Interviewer: The target is an addiction module toxin of the HicA family, and the binder is a nanobody.

Target sequence: MSSVDYSRLRSLAARRLIRALLDEGFLFVRQRGSHRRYAHPDGRRVTVPFTRSGETFAAGTLKSIIELQAKWSGEDLQRMGLL

Starting nanobody: QLQLVESGGGLVQAGGSMRLSCAASGSVRYYATGWHRQAPGKQRELVAAIGYRRASYDDSVKGRFTISRDNTKNTVYLQMNSLKVEDTAVYYCARTGAGLEPHLYWGQGTQVTVSS

Backbone model:
Amino acid sequence: MSSVDYSRLRSLAARRLIRALLDEGFLFVRQRGSHRRYAHPDGRRVTVPFTRSGETFAAGTLKSIIELQAKWSGEDLQRMGLL
Amino acid sequence: QLQLVESGGGLVQAGGSMRLSCAASGSVRYYATGWHRQAPGKQRELVAAIGYRRASYDDSVKGRFTISRDNTKNTVYLQMNSLKVEDTAVYYCARTGAGLEPHLYWGQGTQVTVSS
């Protein structure tokens, strides 16, 4: 099990995260207020807080999105160019 | 103004093949596209999606369905092989806006009926 170093991801902008979701086969479902939902055909769903394209995320929020919702590993992040 | 038109549905025998098309009228924007299906009495489910680089599939159709895109015709296809009776549904294409646009556009749907 590899541990992801989220300090390297603190500067990850919302626009880059959304592009990665779309590149990996997630599809936008809806937006309610500042929350966007994306769905993958395998049943995964990801909710992304979004108010502007350049914003970054609190570490806990980013960890939830990557590990719990998108279920991406450190190897996945390296392949996507996010690490 | 963006309109999506599905075509290619119909009646097919189990084990057969069919290709669905999702054509957009006009548009200069790059989109991510998904195919959803809805069987009678069931919720609409996303079964295939194609983003900027990758296609993805529900496990029940993986290996049998292929989603593809022709950007010069602004058309997305769903090739369905080895069809099963449980694939019977109305199939809808949906496109999200390019990049960061929070738009979801739907076609009217096309019926696929797989007979045994």

Where do they meet?

Designer: The site covers the target's helix from Arg15 to Glu24, strand residues including Leu27, Phe28, Gln31, Arg36 and His40, and loop residues such as Gly25 and Pro41. Numbering is sequential along each chain, not by an antibody scheme. All structures here are predicted, and the binding outcomes are computed from them rather than measured.

Interviewer: Each mutant is compared with the parent, the best nanobody so far. What happens with Thr33Ile and Pro102Ser together?

Designer: Thr33 in CDR1 grazes target Leu27, while Pro102 in CDR3 rests against target Phe28 and Gln31. The pair is predicted to diminish binding. No reliable pose emerges, so the new contacts are unknown and neither substitution can be singled out.

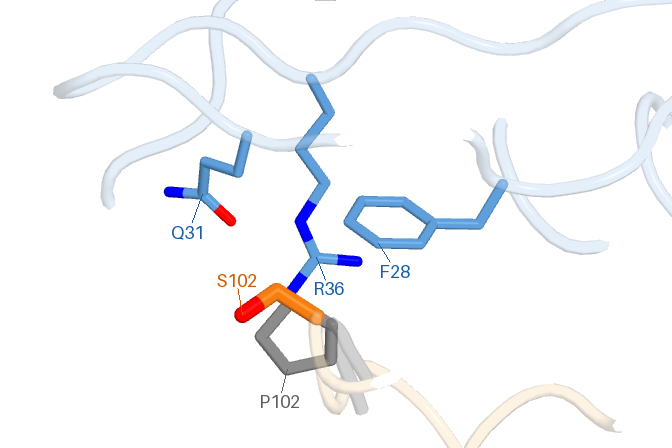
Pro102Ser near target Phe28, Gln31 and Arg36, with the old side chain gray, the new one orange and target residues blue. Each close-up shows one of several predicted models, with close polar atoms joined by dashes; only those that persist from model to model count as bonds in the text.

Interviewer: What about Ala98Gly?

Designer: Ala98, in CDR3, makes no consistent contact with the target. Computed binding is essentially unchanged, and the parent stays. Glycine makes none either, so the methyl group seems dispensable.

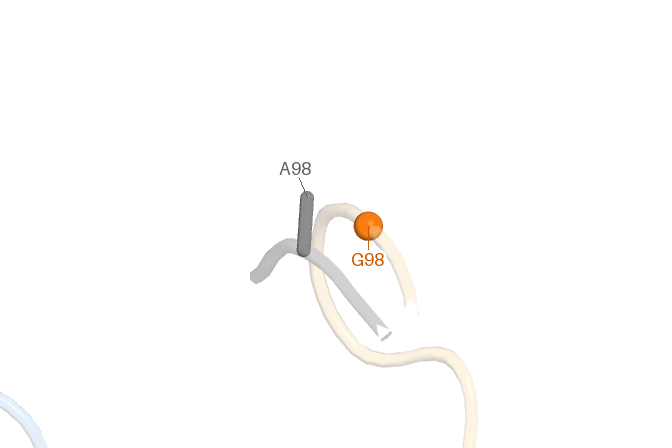
Ala98Gly, with no target residue close enough to draw.

Interviewer: And Thr96Val with Pro102Ser?

Designer: Thr96 in CDR3 lies against target Leu27, and Pro102 against target Phe28 and Gln31. Computed binding goes down, again without a trustworthy pose. Both weakened mutants share Pro102Ser, which casts suspicion on losing the proline without isolating it.

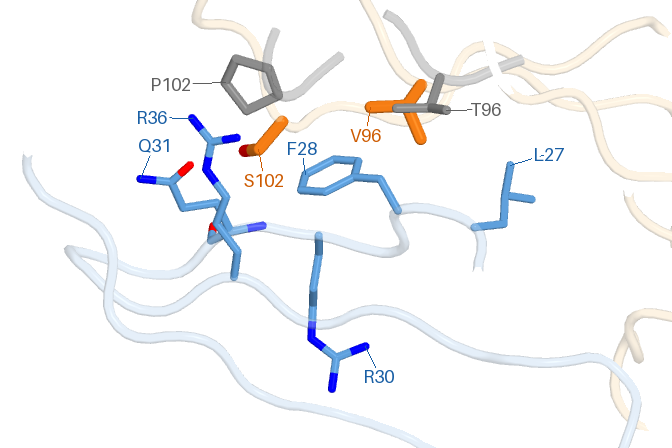
Thr96Val and Pro102Ser laid onto the parent's pose, near target Leu27, Phe28, Gln31 and Arg36.

Interviewer: Suppose Ala98Gly comes with His103Arg.

Designer: Ala98 has no steady partner, and His103, also in CDR3, only brushes target Phe28. This pair is predicted to improve binding and becomes the parent. Arg103 still just brushes Phe28, while binder Ala32 and Ala49 gain contact with target Leu22 and Gly25, respectively. Since Ala98Gly alone is neutral, the arginine probably matters, alone or with the glycine, though its own contacts don't explain why.

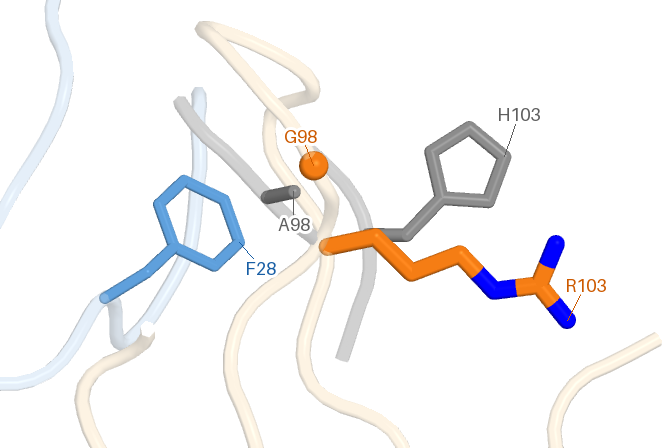
His103Arg and Ala98Gly, with target Phe28.

Interviewer: What does Tyr52Asp do in CDR2?

Designer: Tyr52 leans on target Asp23. The substitution is predicted to impair binding. The new aspartate forms a salt bridge with target Arg19 but also sits near Asp23. Repulsion between the carboxylates, plus the lost ring, may outweigh that bridge.

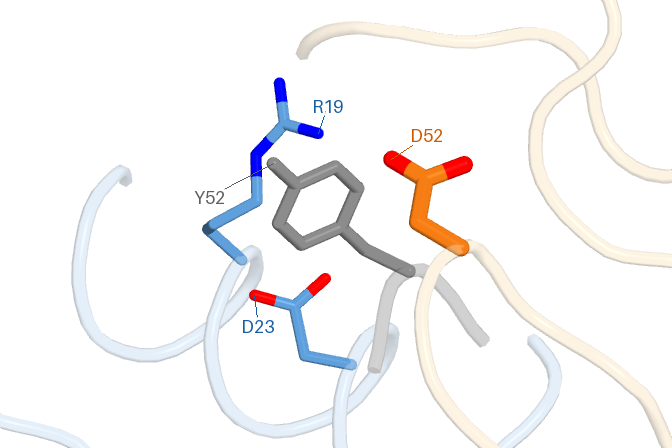
Tyr52Asp beside target Arg19 and Asp23.

Interviewer: How does Arg54Ser fare?

Designer: Arg54 in CDR2 forms a salt bridge with target Glu24 but lies near the positive target Arg79. Computed binding goes up, making this the new parent. Ser54 lightly touches target Asp23 and Glu24, and binder Arg53 gains a backbone hydrogen bond with Asp23. A small, neutral residue probably relieves repulsion and lets the loop settle.

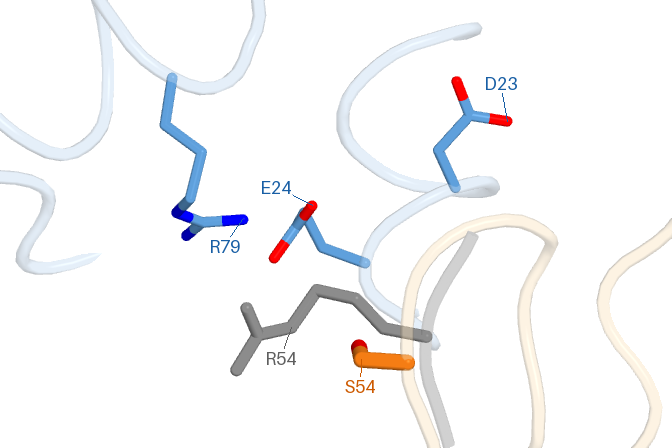
Arg54Ser with target Asp23, Glu24 and Arg79.

Interviewer: And next door, Arg53Tyr?

Designer: Arg53 contacts target Met80 and meets target Asp23 through packing, a salt bridge and that backbone bond. Predicted binding holds about level, so arginine stays. Tyrosine keeps the backbone bond and packing with Asp23, suggesting the salt bridge is not essential.

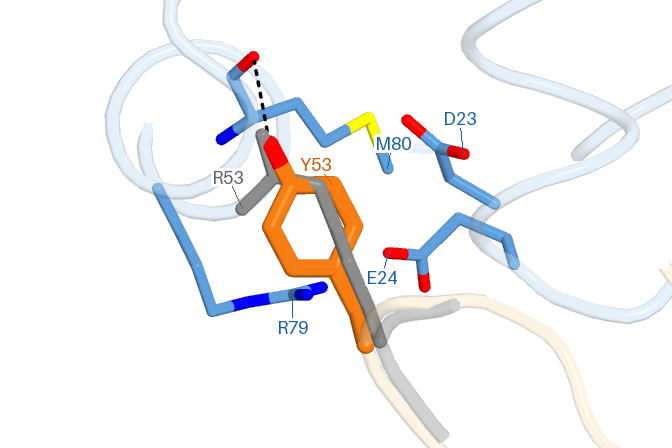
Arg53Tyr with target Asp23, Glu24, Arg79 and Met80.

Interviewer: What comes of Tyr52Arg plus Arg103Glu?

Designer: Tyr52 rests on target Asp23, their backbones hydrogen bonded, and Arg103 skims target Phe28. Together the substitutions are predicted to diminish binding. Arg52 keeps those contacts and adds a salt bridge to Asp23, while Glu103 still skims Phe28. The contacts don't explain the drop, and either change could be responsible.

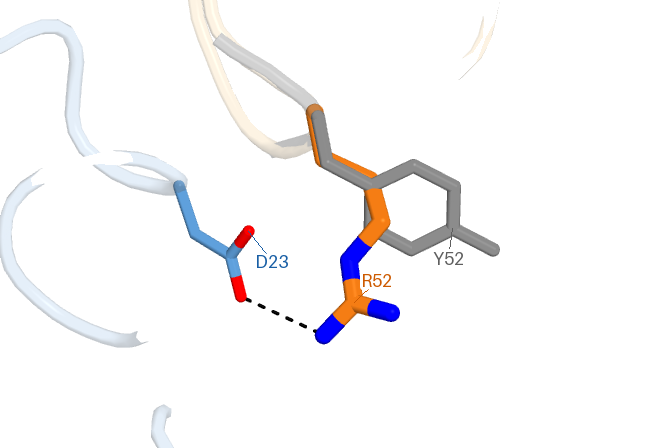
Tyr52Arg beside target Asp23.

Interviewer: And Tyr52Gly with Arg103His?

Designer: The starting contacts are the same, Tyr52 on target Asp23 and Arg103 at the edge of target Phe28. Computed binding goes down sharply. Gly52 loses the packing and backbone bond, while His103 remains peripheral. Glycine may loosen CDR2, but undoing His103Arg could contribute too.

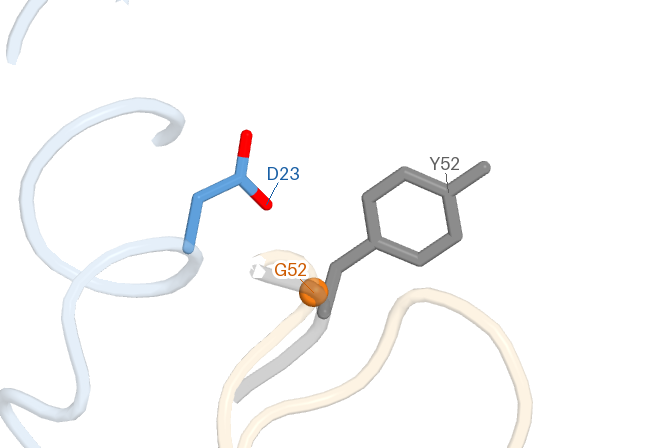
Tyr52Gly beside target Asp23.

Interviewer: In CDR3, what about Gly99Ser?

Designer: Gly99 only just reaches target Leu22. Serine is predicted to impair binding severely. It makes glancing contact with target Ile18, Leu22, Arg36 and Tyr38, with no hydrogen bond. An unpaired hydroxyl in rather greasy surroundings is a plausible cost.

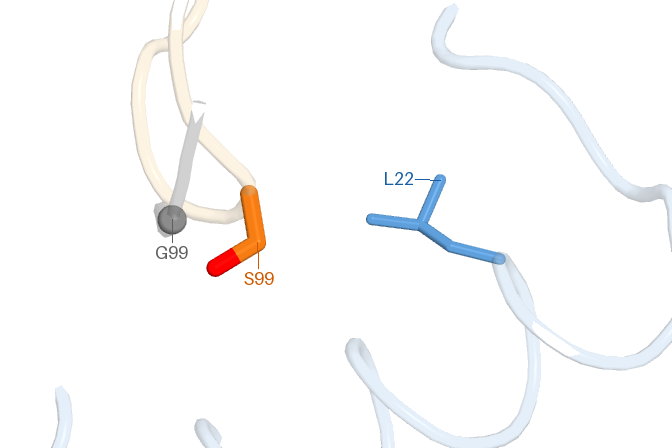
Gly99Ser near target Leu22.

Interviewer: How about Pro102Met?

Designer: In this parent, Pro102 nestles against target Phe28, Gln31 and Arg36. Computed binding goes down steeply, and the mutant cannot be placed with confidence. Proline's ring probably both fits this patch and restrains CDR3, which flexible methionine would do poorly.

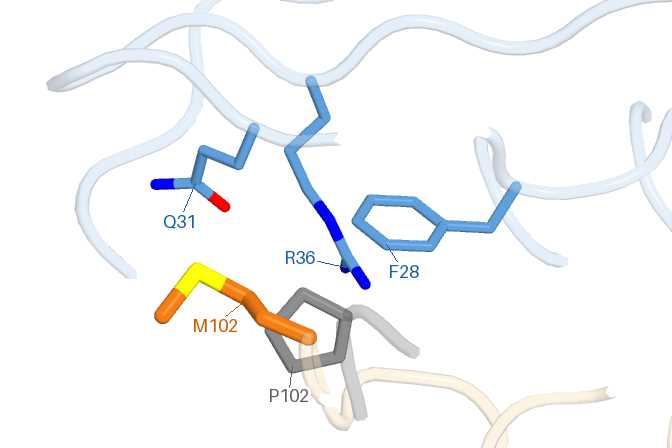
Pro102Met with target Phe28, Gln31 and Arg36.

Interviewer: What does Asp58Leu do?

Designer: Asp58, at the end of CDR2, grazes target Pro41. Leucine is predicted to diminish binding. It also merely grazes Pro41, and binder Leu104 loses contact with target Leu27. Nothing local clearly accounts for the result.

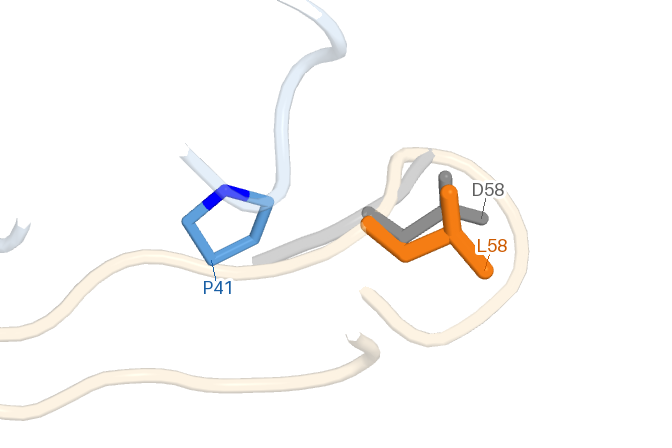
Asp58Leu near target Pro41.

Interviewer: And Leu104Gln?

Designer: Leu104 in CDR3 sits against target Leu27. This substitution is predicted to impair binding greatly, and no dependable pose remains. Glutamine is similar in size but polar, so the likely loss is a hydrophobic contact between the leucines.

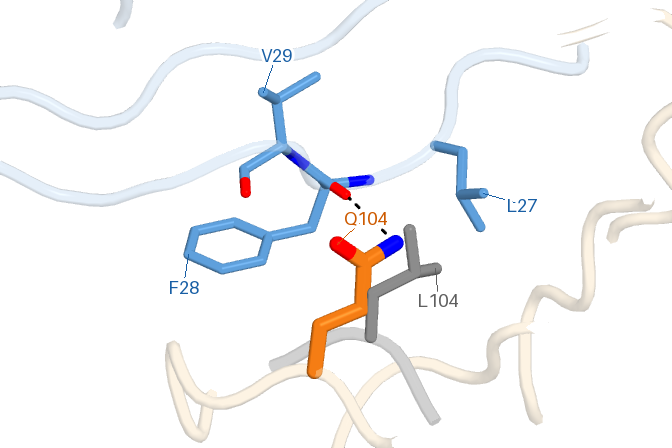
Leu104Gln with target Leu27, Phe28 and Val29.

Interviewer: What happens with Ala49Val?

Designer: Ala49 in CDR2 fits against target Gly25 and Pro41. Computed binding goes down. Valine keeps both contacts, but binder Tyr30 loses its backbone hydrogen bond to target Arg19, and binder Ala32 leaves target Leu22 and Leu27. The extra bulk may lever CDR1 away.

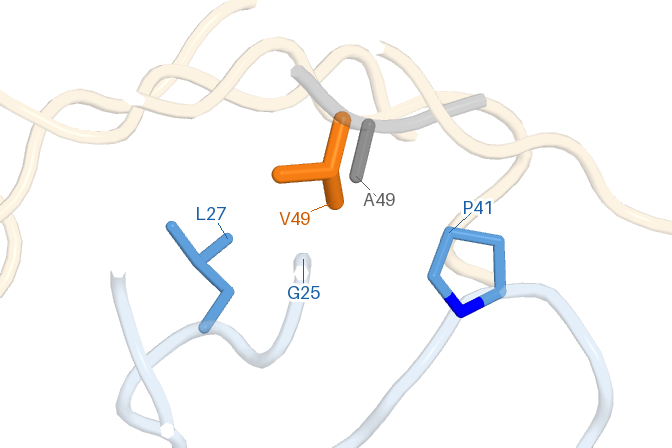
Ala49Val with target Gly25, Leu27 and Pro41.

Interviewer: And Ala32Ser, in CDR1 itself?

Designer: Ala32 touches target Leu22 and Leu27. Computed binding hardly moves, so alanine is retained. Serine preserves both contacts and adds a hydrogen bond to the backbone of target Phe26, which perhaps only repays the cost of taking its hydroxyl out of water.

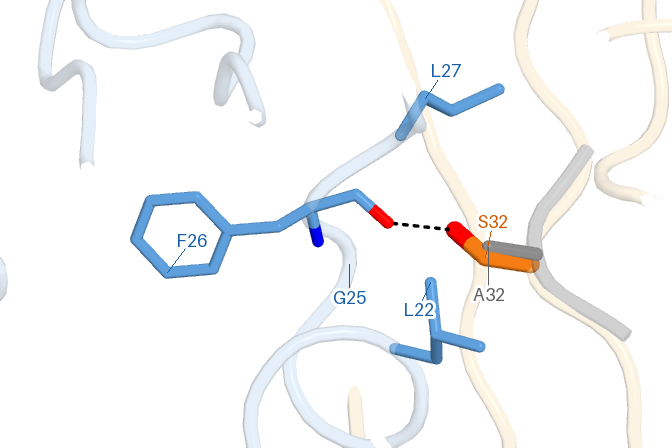
Ala32Ser with target Leu22, Gly25, Phe26 and Leu27.

Interviewer: How does Tyr52Pro compare?

Designer: Tyr52 holds target Asp23 by packing and a backbone bond. Proline is predicted to diminish binding drastically. It scarcely reaches target Leu22 and Asp23, and binder positions 52 and 53 both lose their backbone bonds to Asp23. Proline lacks an amide hydrogen and restricts the chain, which likely disrupts this pairing.

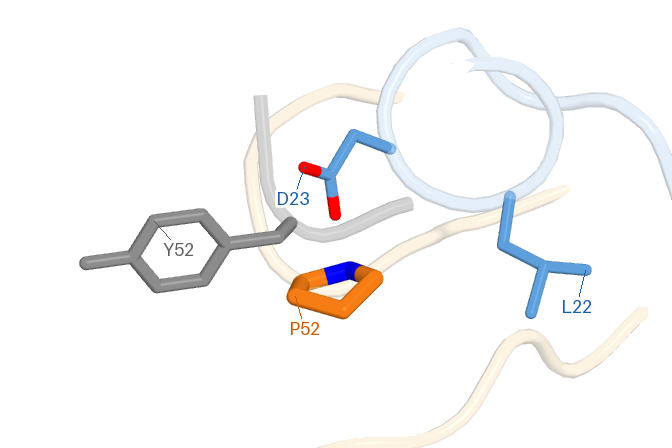
Tyr52Pro near target Leu22 and Asp23.

Interviewer: What about Gly99Val?

Designer: Gly99 has only its faint contact with target Leu22. Valine is predicted to boost binding, and this mutant becomes the parent. Val99 presses against target Arg15, Ile18 and Arg19, and takes over from binder Leu100 a backbone hydrogen bond to target Arg36. Isoleucine and the arginines' carbon stems offer a nonpolar surface, which would explain why valine suits it and serine does not.

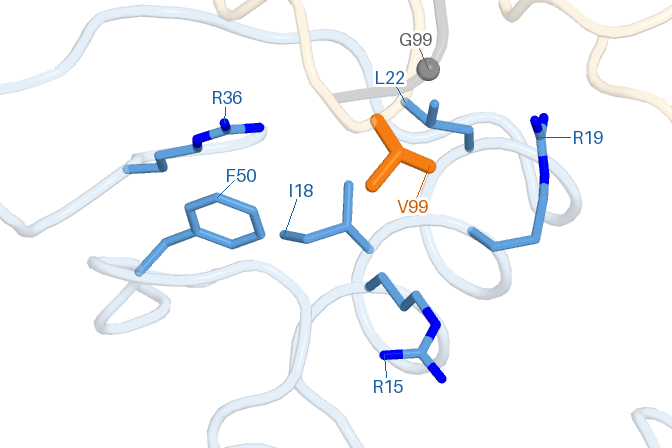
Gly99Val among target Arg15, Ile18, Arg19, Leu22, Arg36 and Phe50.

Interviewer: And Gly97Ala?

Designer: Gly97 in CDR3 brushes target Leu22. With alanine, computed binding goes down. Ala97 finds no steady partner, and binder Val99 loses its contact with target Ile18 and its bond to target Arg36. Glycine may permit a loop shape that seats the valine.

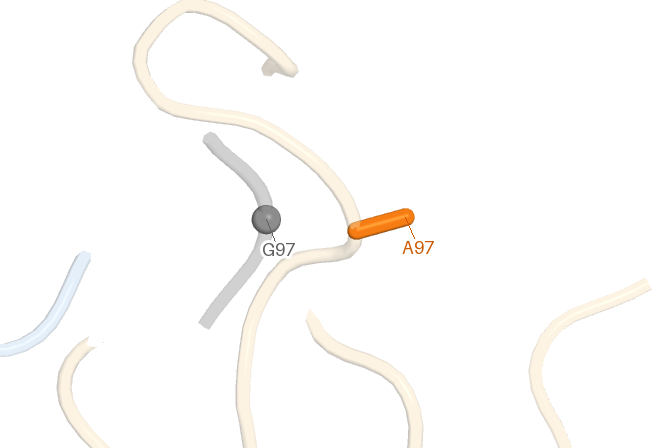
Gly97Ala, with no target residue close enough to draw.

Interviewer: What do Gly97Leu and Pro102Val do together?

Designer: Gly97 skims target Leu22, and Pro102 lies against target Phe28, Gln31 and Arg36. The pair is predicted to impair binding severely. Leu97 makes no lasting contact, Val102 loses Gln31, and binder Tyr30 and Ala32 lose their contacts too. CDR3 may change shape, though the two effects cannot be separated.

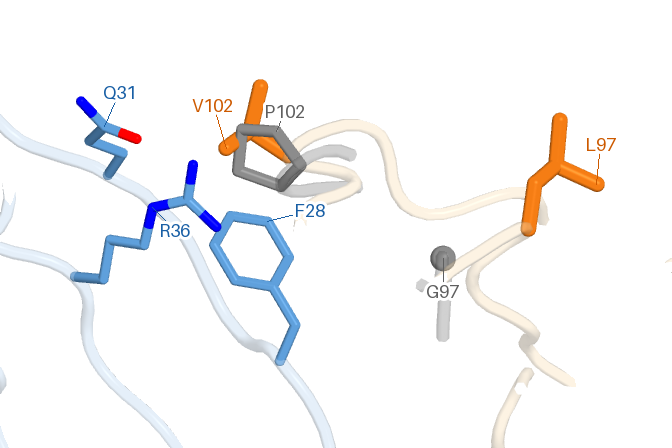
Pro102Val and Gly97Leu, with target Phe28, Gln31 and Arg36.

Interviewer: Which design ranks highest overall?

Designer: The one carrying Arg54Ser, Ala98Gly, Gly99Val and His103Arg. Together they are predicted to improve binding greatly over the start, with a confidently modelled interface.

Its sequence: QLQLVESGGGLVQAGGSMRLSCAASGSVRYYATGWHRQAPGKQRELVAAIGYRSASYDDSVKGRFTISRDNTKNTVYLQMNSLKVEDTAVYYCARTGGVLEPRLYWGQGTQVTVSS

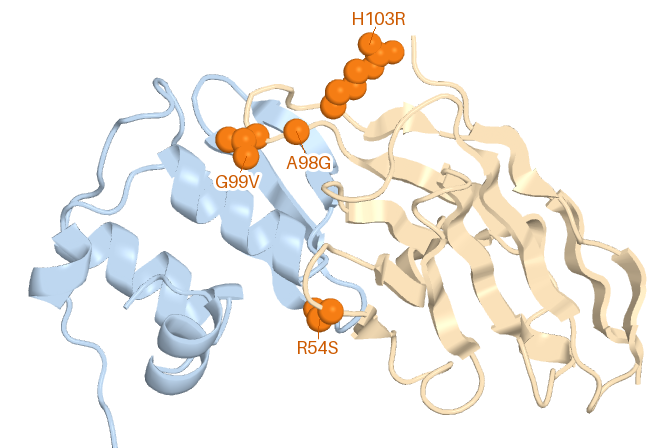
The whole final complex, target pale blue and binder pale orange, with side chains that differ from the start as orange spheres.

Interviewer: So what does this target want from a binder?

Designer: The predictions favor nonpolar contacts from CDR3: Val99 against target Arg15, Ile18 and Arg19, Pro102 against target Phe28, Gln31 and Arg36, and Leu104 on target Leu27. Binder Thr96 and a small residue at 32 cover target Leu22 and Leu27. Glycine at binder position 97 is favored, and probably arginine at 103, although neither makes much contact.

In CDR2, they favor backbone hydrogen bonds from positions 52 and 53 to target Asp23, with tyrosine at 52 and either arginine or tyrosine at 53. Small side chains complete this face: binder Ser54 by target Glu24, binder Ala49 against target Gly25 and Pro41, and binder Ser56 at target His40.

On the binder, the predictions argue against serine at 99, glutamine at 104, extra bulk at 49 or 97, aspartate or proline at 52, and replacing Pro102. They also disfavor a salt bridge that brings its side chain close to a like charge on the target.